# Fitting a nanobody to a deazaflavin-dependent oxidoreductase

A surface that mixes oily side chains with charged ones poses a chemical problem: a binder must cover the nonpolar patches without stranding polar groups away from water. The site studied here was such a surface, on a nitroreductase family deazaflavin-dependent oxidoreductase from Ktedonobacterales. All structures and binding outcomes below were computed, and none was measured.

Target sequence: MPQTDQPLNQDIIRDFRENNGHIRGTSPLSEPFKGVQLLLLHTRGAHSGLERVNPVAYLADENRLLIIASDAGGPKHPAWFRNVLVHPEEVSVELGTETFAVRAKVLEGEERETFFQRMSALFPVFLDYQQKAYPRLIPVVELIRQTGELL

Starting nanobody: EVQLQASGGGFVQPGGSLRLSCAASGYLSSKHIVGWFRQAPGKEREFVSAIVLNSSGYTYYADSVKGRFTISRDNSKNTVYLQMNSLRAEDTATYYCAPRPLFFFSVFDTDSDYWGQGTQVTVSS

Backbone model:
């Protein structure tokens, strides 16, 4: 049983890591994500205190990374979003072959709407998710690379 | 979204068998996976088994239950079953089932707030 990861995500995580951050669809669980831009989000569990790894779809906009806490339109935010808020200093990503710390910024107002619309242009299902999630507003989160220049 | 209800728990002797049911109240498509999870008092919820609902029908099992548990789907009743054989005291837990869309960037997250009501399985020692 996983100490830090959910077993069903392990097939996706393995596909990601074995293929330099590209999903090749090597298992039934990873196949639907073949060719989808995913990152691996590392967080500290808000309840468990354990390290968690979640595959998450992202939008790259120039040097900005955006992710959406959709939970498939469910009535509550995904657990990784709470983990990010509770342990903001323990957030990192694997992107391609790199691993780096990030600071999470929850977008608000027009900026949130702009990037939600851009993600929805790529994946129209997010519009359905937002309607389904009502009254929950699905968060859009920017992941800001921390270079560690003060280390 | 689809709601799932776990049932079929009970009391059983070590070495005995139980079959749990996970009945869907809504549409389950070939683009879903259904997972079984369990939680013993004072412990974290853990993965037990899952079935992909596409034509492949792939199944997954935690190492602790391989060879003893079998997950299956009833084509006519929109229901997923967990057949639990050779039960042991450590299988005592509340069992939950949950759906996730296979395709839409929602993967299982054991820290999720929603699991519905579970069904109690107690294996007497």
């Amino acid at each position: 049983m996983p100490q830090t990861d959910q077993p069903l995500n392990q097939d996706i995580i393995r596909d990601f890591r074995e293929n330099n951050g590209h999903i090749r669809g090597t298992s039934p669980l990873s196949e639907p994500f073949k060719g989808v831009q995913l990152l691996l989000l590392h967080t500290r569990g808000a309840h468990s205190g354990l390290e968690r790894v979640n595959p998450v779809a992202y939008l790259a906009d120039e040097n900005r990374l955006l992710i959406i806490a959709s939970d498939a339109g469910g009535p509550k935010h995904p657990a990784w979003f709470r983990n990010v808020l509770v342990h903001p200093e323990e957030v990192s990503v694997e992107l391609g072959t790199e691993t780096f710390a990030v600071r999470a910024k929850v977008l608000e107002g027009e900026e949130r709407e702009t990037f939600f619309q851009r993600m929805s242009a790529l994946f129209p299902v997010f519009l359905d998710y937002q309607q389904k999630a009502y009254p929950r507003l699905i968060p859009v989160v920017e992941l800001i690379r921390q270079t560690g220049e003060l280390l | 979204e689809v709601q799932l209800q776990a049932s079929g728990g009970g009391f059983v002797q070590p070495g005995g068998s139980l079959r749990l049911s996970c009945a869907a109240s809504g549409y389950l498509s070939s683009k879903h996976i259904v997972g079984w999870f369990r939680q013993a008092p004072g412990k974290e919820r853990e993965f037990v088994s899952a079935i992909v609902l596409n034509s492949s029908g792939y199944t997954y099992y935690a190492d602790s239950v391989k060879g003893r548990f079998t997950i299956s789907r009833d084509n006519s009743k929109n229901t997923v079953y967990l057949q639990m054989n050779s039960l042991r005291a450590e299988d005592t837990a509340t069992y939950y089932c949950a759906p996730r869309p296979l395709f839409f960037f929602s993967v299982f997250d054991t820290d999720s707030d929603y699991w519905g009501q579970g069904t109690q399985v107690t294996v007497s020692s």

Numbering runs sequentially along each chain, without an antibody numbering scheme. Every substitution was in the binder, and each mutant was compared with its parent, the best design up to that point.

## 1. V52->I and F103->T

This mutant was predicted to bind more tightly than the starting nanobody and became the parent. The start had no reliable binding pose. Now I52, in CDR2, rested against target P28 and L29, while T103, in CDR3, only grazed target F33, A72 and Y129. A longer hydrocarbon at 52 may have suited that nonpolar loop, but either substitution could have been responsible.

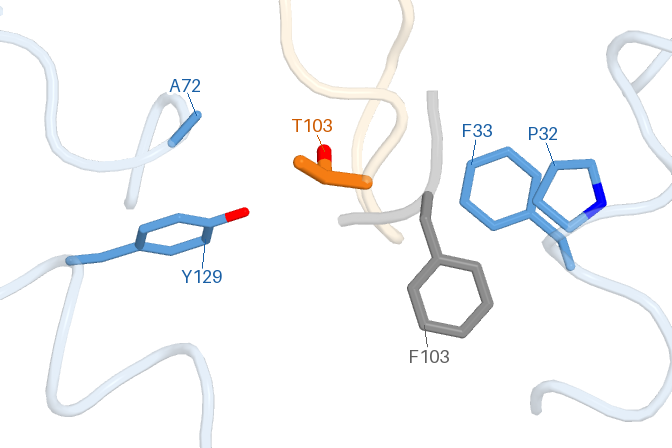
F103->T beside target P32, F33, A72 and Y129, with the old side chain gray, the new one orange and target residues blue. Only one of the repeated predictions is pictured each time, with dashes for its possible hydrogen bonds; only those that persist from model to model count as bonds in the text.

## 2. Y58->R, F108->H and S112->P

The trio was expected to give a much weaker binder and was dropped. In the parent, Y58 of CDR2 lay on target P28, while in CDR3, F108 lay on target L8 and S112 brushed target A79. The mutant could not be placed with confidence. More polar groups at two nonpolar contacts were a plausible cause, although proline could also have distorted CDR3.

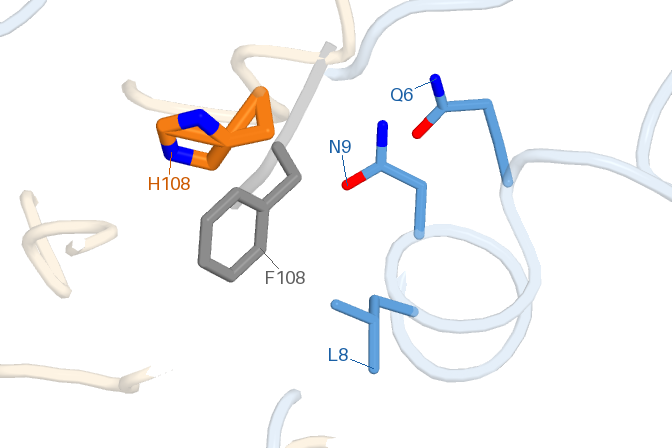
F108->H laid onto the parent's pose, near target Q6, L8 and N9.

## 3. I52->E

Alone, I52->E was predicted to weaken binding greatly, so isoleucine stayed. Its contact with target P28 and L29 gave way to no dependable pose at all. Those side chains offer a carboxylate nothing in exchange for lost water, which suggested that position 52 needed to be nonpolar.

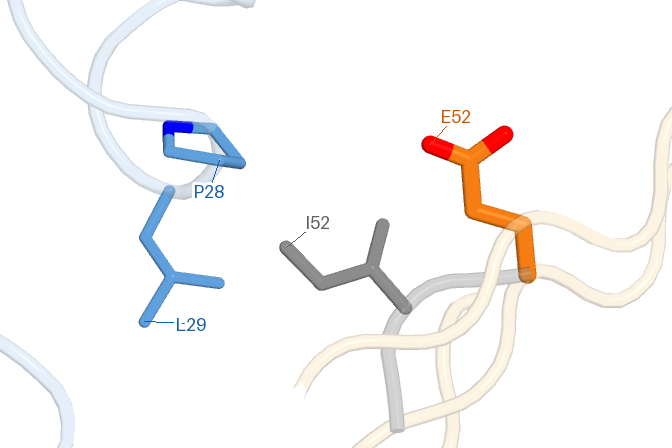
I52->E next to target P28 and L29.

## 4. F104->L

Predicted binding was essentially unchanged by F104->L, and the parent was retained. In CDR3, F104 had touched target F33, V36 and F123; leucine kept V36 and F123. Elsewhere, binder T103 and D109 gained hydrogen bonds, and binder D113 paired with target K76 as binder D111 lost its salt bridge to target R52. The aromatic ring seemed dispensable, though these shifts may have masked a cost.

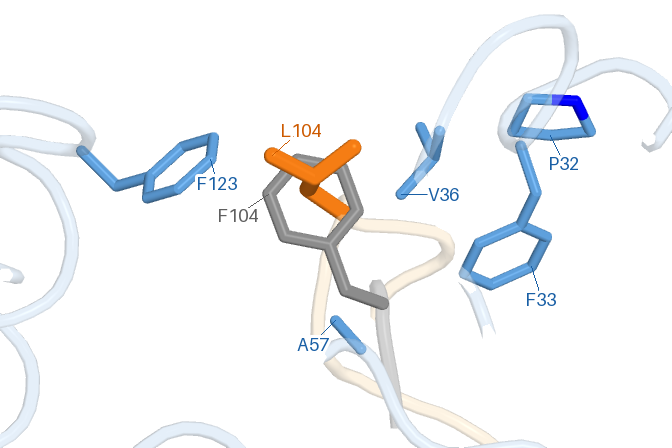
F104->L among target P32, F33, V36, A57 and F123.

## 5. Y58->E and V107->I

This pair was predicted to bind more weakly and was set aside. Y58 had covered target P28, and V107 in CDR3 had lightly touched target L8, N9, I12 and L29. No trustworthy pose remained. As with arginine earlier, a charge at 58 may have been a poor partner for proline, but the larger residue at 107 could also have contributed.

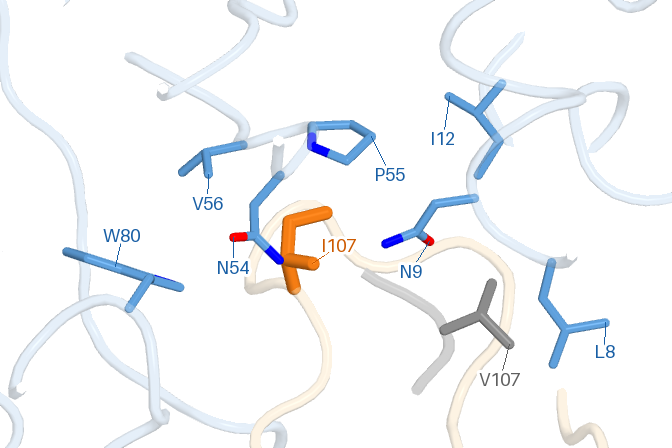
V107->I laid onto the parent's pose, near target L8, N9, I12, N54 and W80.

## 6. S56->G and F104->P

Together these gave an expected stronger binder, which became the parent. Position 56 in CDR2 made no lasting target contact before or after. P104 kept target F33 and V36 but released F123. Its binder neighbor F105 now packed against target F123 and V125 and hydrogen-bonded through its backbone to target S70. Proline may have shaped the loop to seat F105, though the glycine's share was unknown.

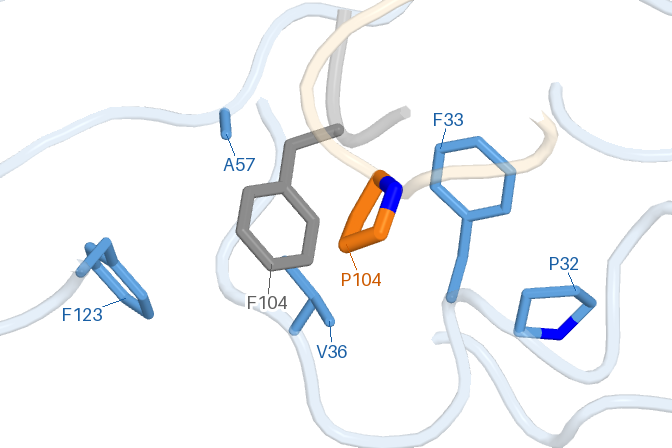
F104->P among target P32, F33, V36, A57 and F123.

## 7. S112->D

With S112->D alone, the nanobody was predicted to bind more tightly, and the substitution was carried forward. Serine had merely brushed target A79, whereas aspartate hydrogen-bonded to its backbone. Binder D109 also gained a hydrogen bond to target N54. These gains apparently outweighed placing D112 near the like charge of target D71.

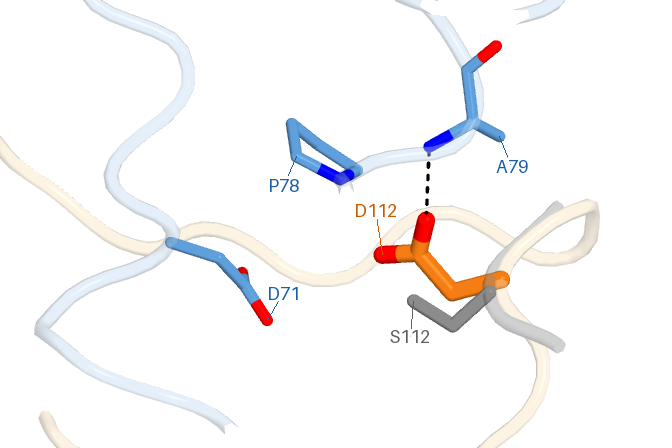
S112->D near target D71, P78 and A79.

## 8. S106->A, T110->A and D113->N

This CDR3 mutant was expected to be a stronger binder and replaced the parent. A106 kept serine's contact with target D71 but not A72. A110 traded hydrogen bonds to target Q6 for packing on target D5, and N113 gave up the salt bridge to target K76.

Those losses did not explain the gain, but the rest of the loop shifted too. Binder P101 settled on target A72, and binder F105 formed a backbone-to-backbone hydrogen bond with target D71. A better overall fit may have repaid the lost polar contacts.

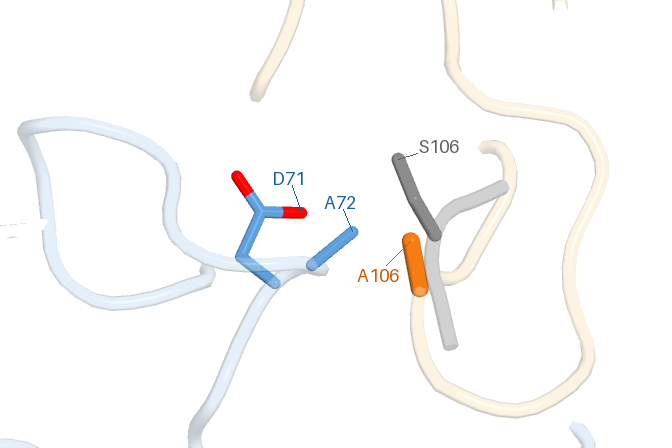
S106->A beside target D71 and A72.

## 9. A50->F and L102->Q

Binding was predicted to be far weaker, and neither substitution was kept. In CDR2, A50 had just reached target L8, while F50 pressed on both L8 and L29. In CDR3, Q102 lay on target P32 as leucine had. Despite some new contacts, binder R100 lost its salt bridge to target D71, and binder P101 left target A72. The bulky ring may have displaced the binder, or the amide may have suited proline poorly.

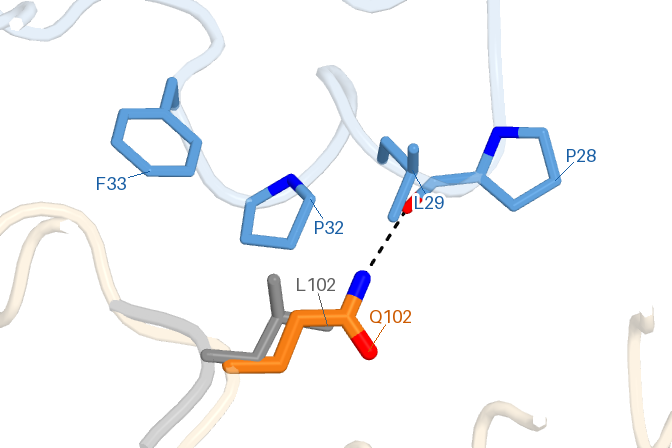
L102->Q near target P28, L29, P32 and F33.

## 10. P104->I, A110->S and D112->W

The result was an expected much weaker binder, so the parent stood. I104 held target V36 but lost F33, and S110 only skimmed target T4, D5 and N54. W112 abandoned target P78 and A79 for D5 and L8, while binder framework F47 lost target L8. Leucine at 104 had lost F33 without a predicted penalty, making the relocated residue 112 a plausible, unproven culprit.

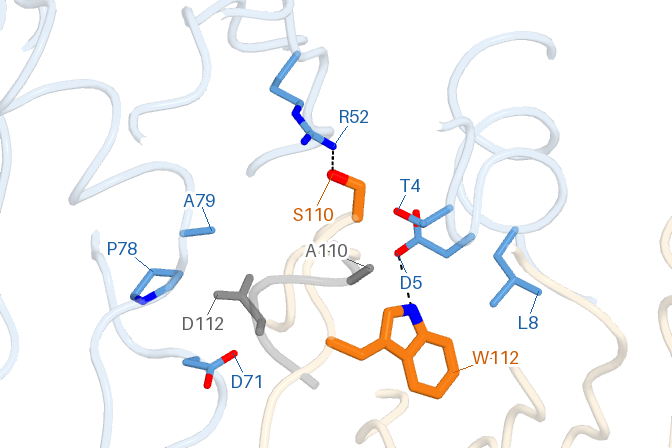
D112->W and A110->S with target T4, D5, L8, R52, D71, P78 and A79.

## 11. P104->E, F108->V and D112->Y

These substitutions were predicted to weaken binding sharply and were discarded. The pose became uncertain, and each was suspect. Glutamate put charge where P104 had met target F33 and V36. Valine shortened a side chain that had spanned target L8, N9, I12 and L29. Tyrosine added bulk where D112 had fitted against target P78 and A79.

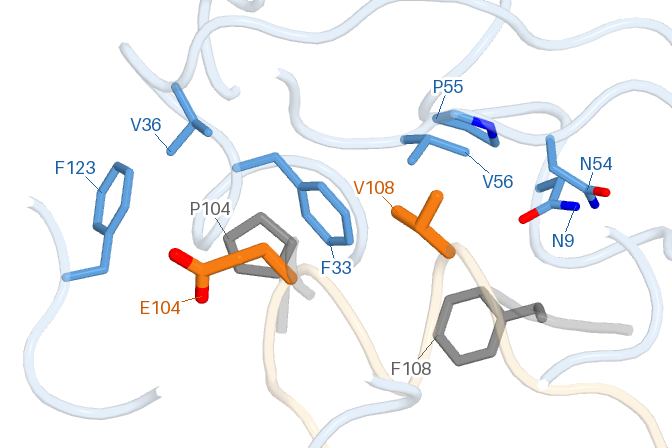
F108->V and P104->E laid onto the parent's pose, near target N9, F33, V36, N54 and F123.

## 12. A50->P, F108->Y and D111->T

A much weaker binder was expected from this combination, and the parent remained. No convincing pose emerged. Proline might have disturbed the strand near target L8, tyrosine added a hydroxyl to the ring facing target L8, I12 and L29, and threonine removed the charge paired with target R52. Their effects could not be separated.

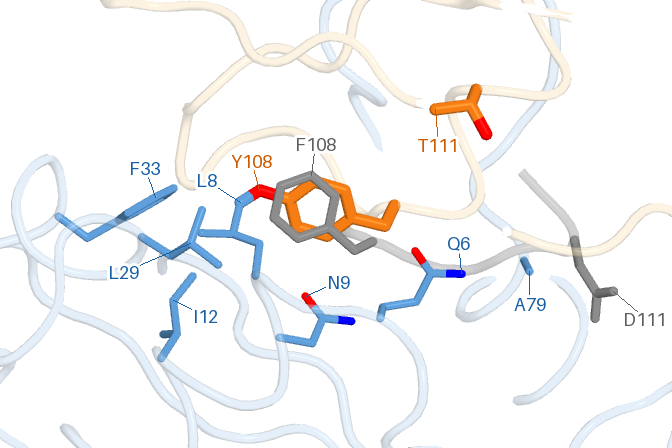
F108->Y and D111->T with target Q6, L8, N9, I12, L29, F33 and A79.

## 13. P101->M and T103->Y

This mutant was predicted to bind far more weakly and was not adopted. P101 had rested on target A72, and T103 had sat at the edge of target F33, A72 and Y129. The mutant lacked a reliable pose. Losing proline's rigidity may have mattered, as may restoring a large ring at 103, where the unplaced starting design also had one.

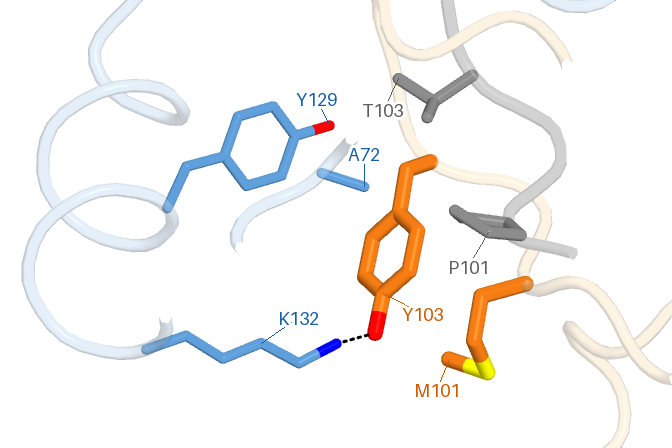
T103->Y and P101->M near target A72, Y129 and K132.

## 14. Y58->F and D112->S

The pair was expected to make a weaker binder and was rejected. F58 still covered target P28. S112 escaped the repulsion from target D71 and kept the hydrogen bond to the A79 backbone, but no longer packed on P78 and A79. Binder V107 also left target N54 and W80. This agreed with mutant 7's preference for aspartate and suggested that the hydrogen bond alone did not explain it, although Y58->F may have contributed here.

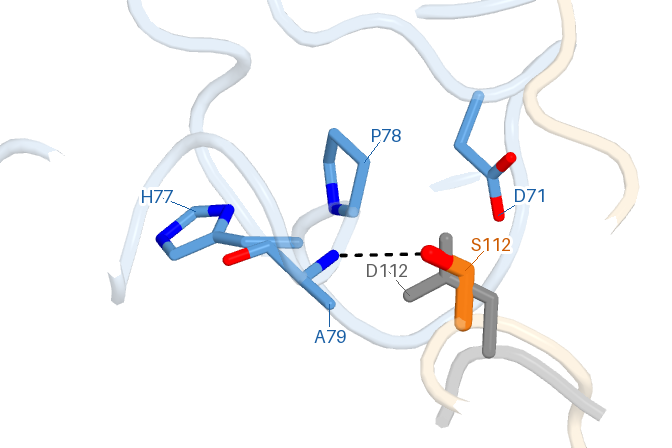
D112->S near target D71, H77, P78 and A79.

## 15. S30->D, V107->T and D111->E

Tighter binding was predicted, and all three substitutions were kept. Position 30 in CDR1 had no persistent target contact either way. T107 exchanged packing on target N54 and W80 for a backbone hydrogen bond to target D71. D111 had paired with target R52 while close to the like charge of target D5; the longer E111 instead lay on target A79 and paired with R82.

Binder E1 also gained a salt bridge to target K132, and binder F108 reached target F33 while losing its hydrogen bond to N9. Better charge pairing may have helped, but no substitution was tested alone.

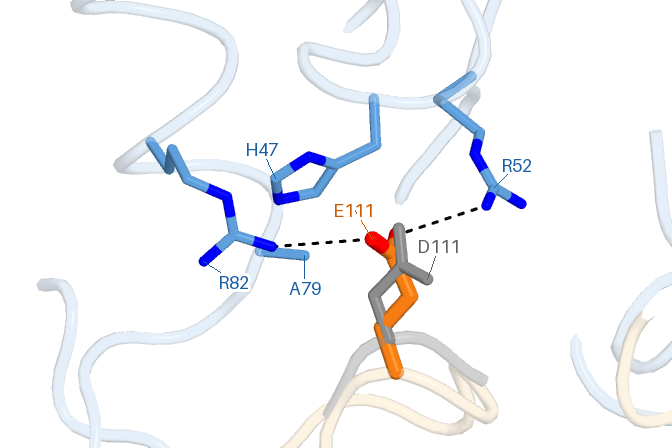
D111->E among target H47, R52, A79 and R82.

## What the predictions favor

Mutant 15 was the best design overall, with a confidently modelled interface, and was predicted to bind far more tightly than the start.

Final nanobody: EVQLQASGGGFVQPGGSLRLSCAASGYLSDKHIVGWFRQAPGKEREFVSAIILNSGGYTYYADSVKGRFTISRDNSKNTVYLQMNSLRAEDTATYYCAPRPLTPFATFDAEDNYWGQGTQVTVSS

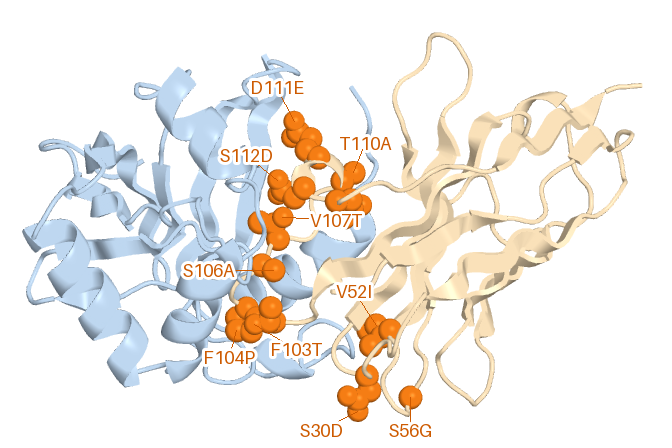
The final complex, with the target pale blue, the binder pale orange and side chains that differ from the start shown as orange spheres.

The predictions favored nonpolar cover for the target's oily patches. Binder F47, Y60 and F108 gathered around target L8, while binder I52 and Y58 covered target P28 and L102 met target P32. Binder P104 lay on target F33 and V36, beside F105, whose ring contacted target A57, F123, V125, F126 and Y129. F105, like the framework residues, was never varied, so its importance was inferred from structure alone.

Polar contacts completed the interface. The CDR3 backbone at 105 and 107 hydrogen-bonded to the target's S70–A72 loop, and binder R100 paired with target D71. The preferred designs placed acids at 111 and 112, with glutamate reaching target R82 and aspartate fitting against target P78 and A79.

The clearest thing to avoid was an acid at binder position 52. With less certainty, because they came in combinations, the predictions also disfavored charge at 58 or 104, large rings at 50, 103 or 112, and replacing P101, L102 or F108.